Side-chain replacements in a minibinder against a NodB homology domain protein

This site poses the problem of covering a largely hydrophobic, helical surface that has polar groups scattered across it. Nonpolar side chains must fit its contours without burying an unpaired charge or disturbing the binder's own helices. The target is a NodB homology domain-containing protein from the FCB group, and the binder has 65 residues. All structures and binding outcomes here are computed, and none is measured.

Target sequence: MNKLIVSAMIFTITASLNASDYPLGRNKDPKTIDDINPISLFFKKALWETLSLPGMRFMASLNFPESTIIFFNVEDAVAFTIDDGFCGADNPNGDMTKEIRELFKKYDAKATFFTSGSHCKHTESNEIKLLLEDGHEIANHSMYDTPYNKFTKDDFLKDFEMTDEILSSYTSIIPKWYRAPHAKVSKNMMEVIDLKGYKHVMCDGFANDTSIPDPEWISSFILRKTKPGSIILIHMPEKGVREWNYEAIELTLKGLKEKNLKILNLSQMNELSKKKSYN

Starting binder, the first incumbent: METKEELKEELIEQAIIIYEAFVIFEENEENGEDDEEEDEEIMEIAEESKERAKELSDKIKEKIK

Trial 1. The call for Lys8Asp/Ala21Tyr/Phe22Ile is that predicted binding is sharply down. In the incumbent's first helix, Ala21 lies against target Phe43, Phe22 covers target Ser40, Phe43 and Lys44, and Lys8 has no lasting partner. The variant cannot be placed reliably. Tyrosine may crowd the space that alanine occupies, but the three effects cannot be separated.

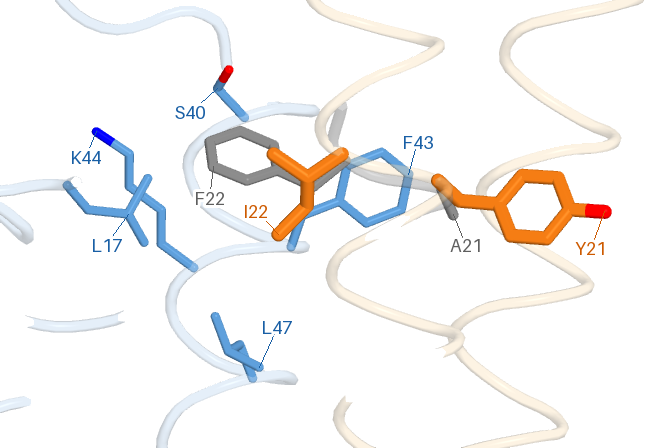
Phe22Ile and Ala21Tyr near target Ser40, Phe43 and Lys44, with old side chains gray, new ones orange and target residues blue. In every panel, a dashed line is a polar contact in that particular model; a bond that most other predictions lack is treated as absent in the text.

Trial 2. Against the incumbent, the Leu11Pro/Phe22Leu variant is predicted to bind far more weakly. Leu11 originally meets target Met56, and no dependable complex emerges after the change. Proline lacks a backbone amide hydrogen and probably disrupts the first helix, which obscures any effect of leucine at 22.

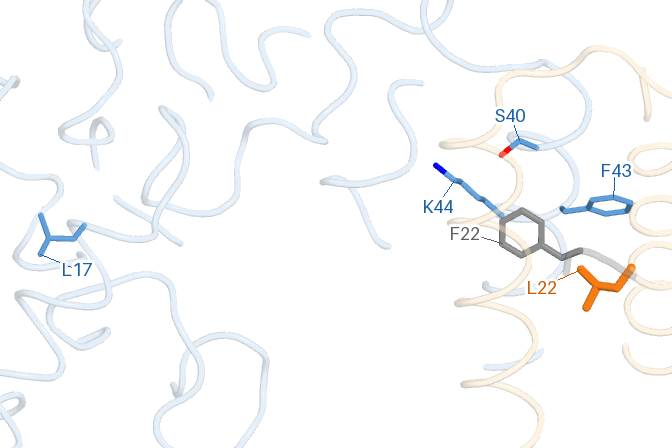
Phe22Leu beside target Ser40, Phe43 and Lys44.

Trial 3. After Phe25Leu/Ala53Asn/Ser57Trp, computed affinity is much lower. Phe25 in the first helix spans target Asn37, Ile39, Ser40 and Phe43. In the second, Ala53 grazes target Thr50 and Leu53, and Ser57 rests on Leu53. The variant's position is uncertain, so lost aromatic surface and crowding at two small residues both remain possible causes.

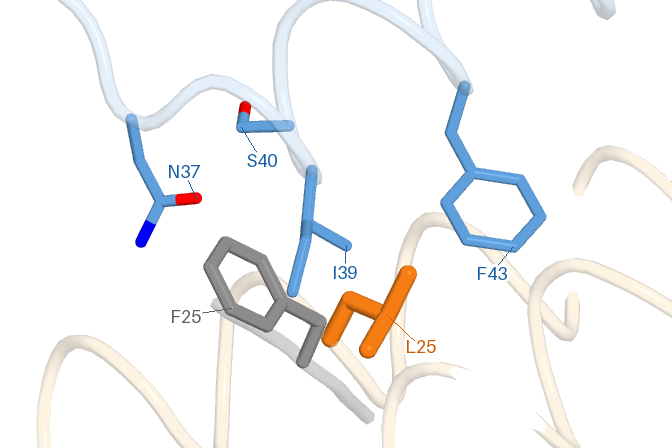
Phe25Leu with target Asn37, Ile39, Ser40 and Phe43.

Trial 4. Under Ile16Leu/Met43His, modelled binding is far worse. The incumbent's Ile16 touches target Met9, while its Met43 reaches from the second helix to target Ile39, Phe42 and Phe43. The variant finds no convincing orientation. A polar imidazole plausibly suits that oily cluster poorly, though Ile16Leu may contribute.

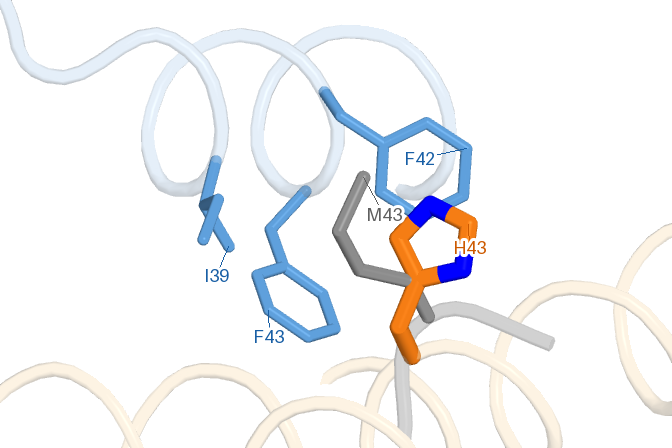
Met43His at target Ile39, Phe42 and Phe43.

Trial 5. Glu9Met/Lys50Pro is predicted to reduce affinity greatly. Binder Glu9 accepts a hydrogen bond from the backbone of target Met1, and Lys50 leans on target Ala46. Methionine is a poor substitute as an acceptor, and proline probably kinks the second helix. With no trustworthy placement for the variant, either explanation could hold.

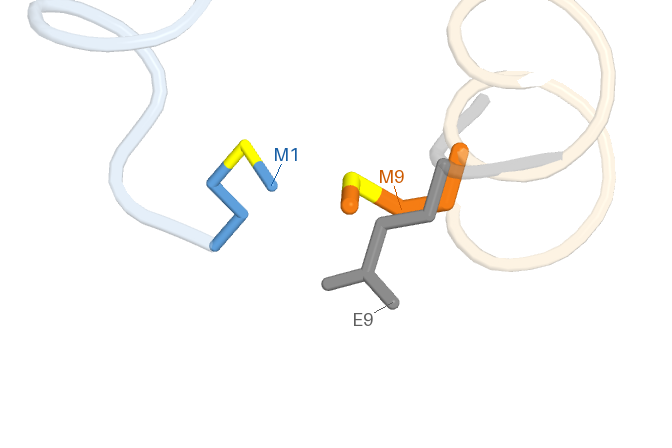
Glu9Met near target Met1.

Trial 6. For Ile42Val/Lys50Trp, the forecast is a steep drop in binding. Both positions lie in the second helix, Ile42 against target Phe43 and Lys50 against target Ala46, and the new complex is poorly defined. Valine has less reach, while a rigid indole may not fit where a flexible lysine does.

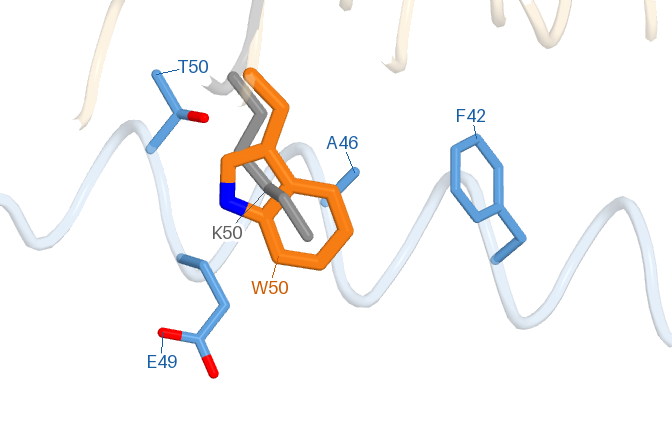
Lys50Trp with target Phe42, Ala46, Glu49 and Thr50.

Trial 7. Compared with the incumbent, Ala21Val/Phe22His is expected to bind much more weakly. Val21 still meets target Phe43, and His22 keeps Phe43 and Lys44 but lets go of Ser40. These modest contact changes hardly explain the loss. Valine's low helix propensity or histidine's polarity may matter.

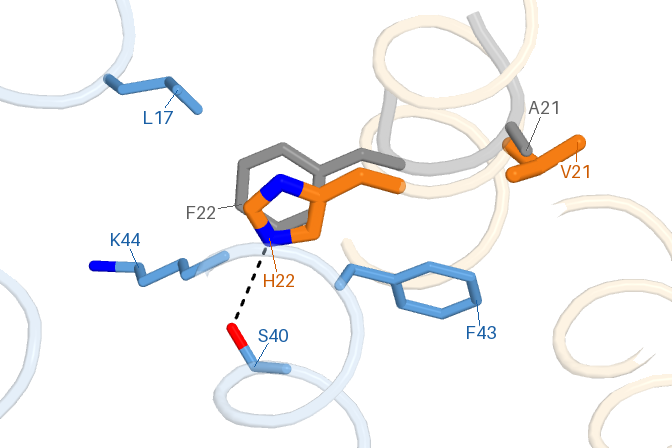
Phe22His and Ala21Val beside target Ser40, Phe43 and Lys44.

Trial 8. After Phe22Met/Ile42Leu, predicted affinity is higher. Met22 retains target Phe43 and Lys44, and Leu42 meets Phe43 as isoleucine did. Like histidine, methionine gives up Ser40, so that loss alone is unlikely to explain trial 7. A flexible nonpolar chain at 22 and a better helix former at 42 may help, though neither is isolated. Both replacements enter the incumbent.

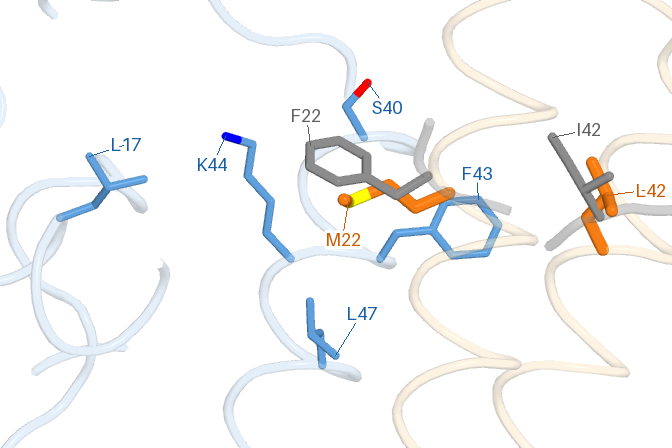
Phe22Met and Ile42Leu around target Phe43, Lys44 and Leu47.

Trial 9. Under Leu11Phe/Tyr19Glu, computed binding is worse. Binder position 11 moves from target Gly55 and Met56 to Thr50, Leu53 and Pro54, while Glu19 keeps tyrosine's contact with target Leu47. Binder Ser57 and Lys61 gain hydrogen bonds to the Leu53 backbone, but Leu42 leaves target Phe43 and Lys50 loses its salt bridge to target Glu49. The rearrangement seems to cost more than it returns, and the incumbent stands.

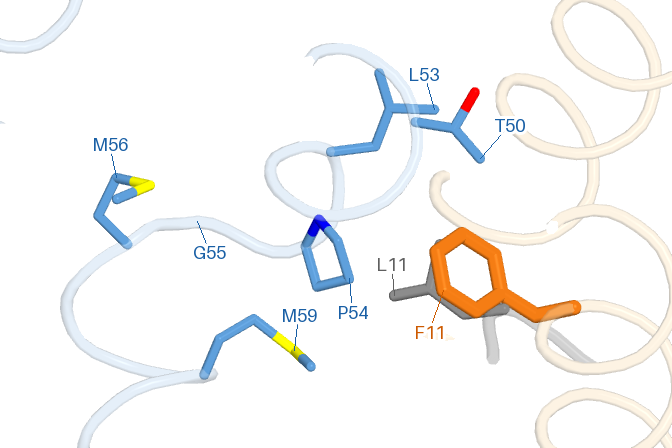
Leu11Phe among target Thr50, Leu53, Pro54, Gly55 and Met56.

Trial 10. The call for Lys8Leu/Tyr19Glu/Lys61Arg is that predicted binding is up. Lys8 meets only target Met59, whereas Leu8 also reaches Leu4 and Gly55, plausibly because an uncharged side chain suits this nonpolar patch. Glu19 stays on target Leu47. Arg61, late in the second helix, brushes target Pro54 where lysine had no steady partner. All three are carried forward, so glutamate at 19 is tolerated in this combination.

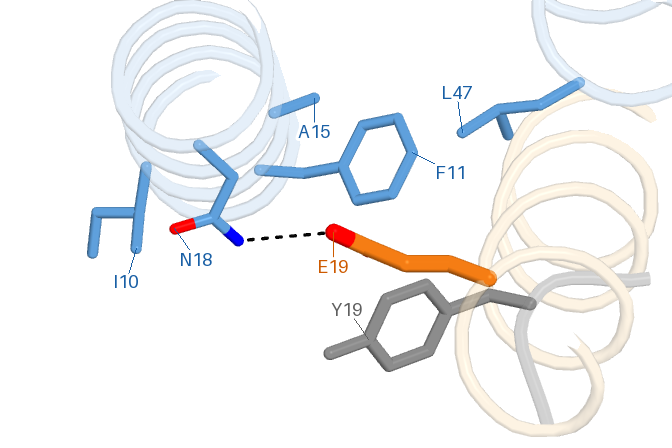
Tyr19Glu with target Ile10, Phe11, Ala15 and Leu47.

Trial 11. Set against the incumbent, Leu11Phe/Ile12Pro/Ile16Phe binds far more weakly in the model. In the incumbent, Leu11 covers target Gly55 and Met56, Ile12 meets target Ala8, Phe11 and Met56, and Ile16 also meets target Phe11. No arrangement of the variant is credible. Proline within the first helix is the likeliest cause, leaving the two phenylalanines hard to judge.

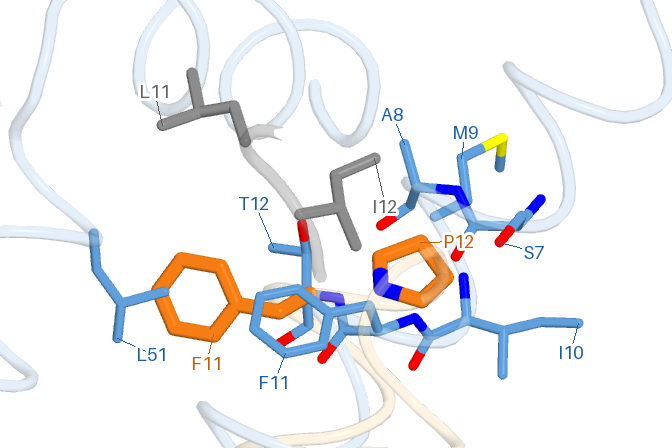
Leu11Phe and Ile12Pro, with the variant laid onto the earlier design's pose near target Ala8, Phe11 and Leu51.

Trial 12. With Glu10Lys/Leu11Phe, expected affinity is higher. Binder position 10 has no persistent target contact before or after. Phe11 trades target Gly55 and Met56 for Thr50, Leu51 and Pro54, a largely nonpolar surface suited to a ring. Binder Lys4 gains target Phe58, Ile12 gains Ile5, and Leu8 exchanges Gly55 and Met59 for Leu62, while Lys50 leaves target Ala46. Given trial 9, the value of phenylalanine probably depends on the surrounding residues, and Lys10 may act indirectly. The incumbent takes both.

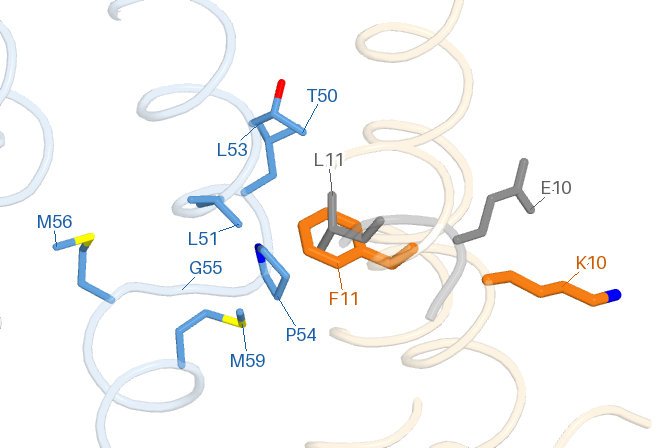
Leu11Phe and Glu10Lys with target Thr50, Leu51, Pro54 and Met56.

Trial 13. Under Glu26Met/Glu47Ile, predicted binding is much worse. Glu26 in the first helix hydrogen-bonds to target Ser40, which Met26 only skims. Ile47 in the second keeps glutamate's contact with target Phe42. Binder Lys50 regains the salt bridge to target Glu49, but Lys4, Leu8 and Ile12 lose target Phe58, Leu62 and Ile5, respectively. Added hydrophobicity apparently fails to compensate for the hydrogen bond and the distant packing.

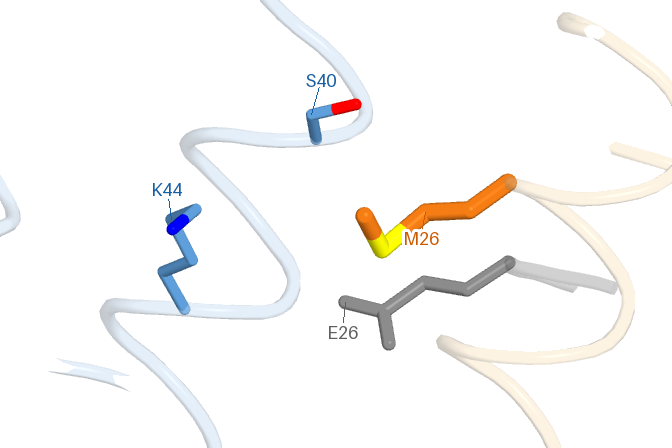
Glu26Met beside target Ser40 and Lys44.

Trial 14. Leu8His/Ile60Phe/Ile64Phe is a strongly affinity-reducing change in the prediction. Leu8 sits among target Met1, Phe58 and Leu62, whereas His8 scarcely reaches the latter two. Both isoleucines near the binder's C terminus rest on target Phe58, but Phe60 only grazes it and Phe64 has no stable contact. Binder Lys4 also leaves Phe58, and Ser57 and Arg61 leave target Pro54. This end of the interface seems to fit aliphatic chains better than these rings.

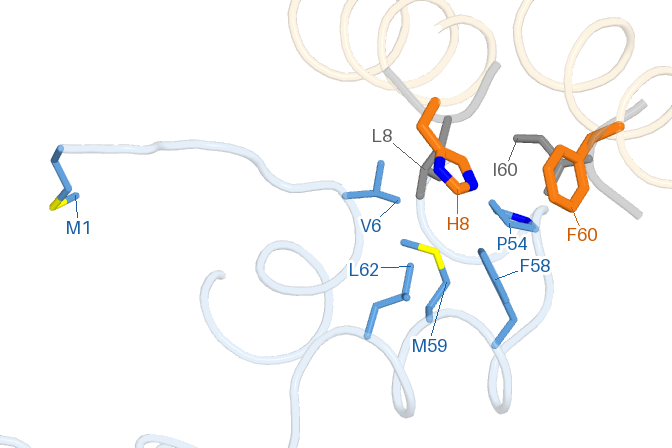
Leu8His and Ile60Phe near target Met1, Phe58 and Leu62.

Trial 15. The computed call for Met43Phe/Ala46Lys is that binding is far down. Binder Met43 covers target Ile39, Phe42 and Phe43, but its replacement makes only glancing contact with Phe43. Binder Ala46 nestles against both target phenylalanines, while Lys46 gives up Phe42 and meets target Ala46. Binder Asp39 and Ile18 lose target Ile39 and Ala46, respectively, suggesting that the larger residues pry the helices away.

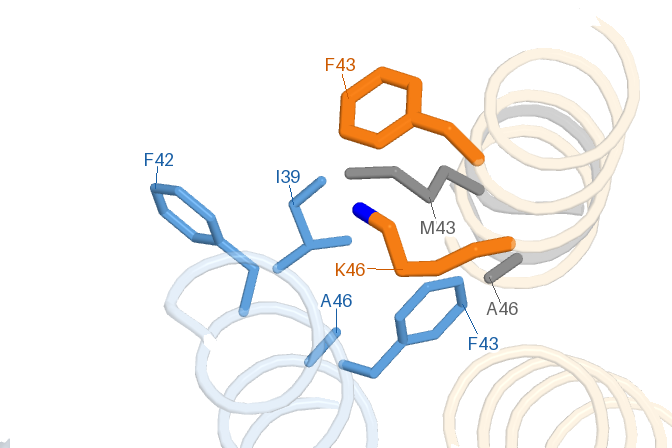
Ala46Lys and Met43Phe at target Ile39, Phe42, Phe43 and Ala46.

The best design is the incumbent from trial 12, Lys8Leu/Glu10Lys/Leu11Phe/Tyr19Glu/Phe22Met/Ile42Leu/Lys61Arg. It is predicted to bind far better than the start, with a confidently modelled interface.

Final sequence: METKEELLEKFIEQAIIIEEAMVIFEENEENGEDDEEEDEELMEIAEESKERAKELSDKIREKIK

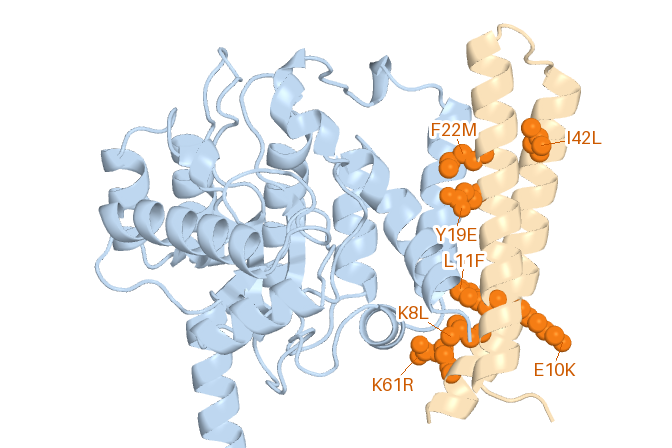
The whole final complex, with the target pale blue, the binder pale orange and side chains that differ from the start as orange spheres.

The predictions favor a close nonpolar fit around target Ile39, Phe42 and Phe43, supplied by small residues at binder positions 21 and 46, flexible methionines at 22 and 43, and an aromatic ring at 25. Further along, binder Ile18 covers target Ala46, Leu47 and Thr50, and Phe11 covers Thr50, Leu51 and Pro54. Target Phe58 is matched by aliphatic residues at binder positions 8, 60 and 64, while binder Ile12 meets target Ile5 and Met9. Polar target groups take acceptors, with binder Glu19, Glu26 and Glu29 hydrogen-bonding to Thr12, Ser40 and Asn37, respectively.

The predictions disfavor proline within either helix, histidine on the nonpolar patches, extra bulk at binder positions 21, 46 and 57, and a hydrocarbon-like chain in place of Glu26. Every trial combines replacements, so these preferences are inferences about side chains in context.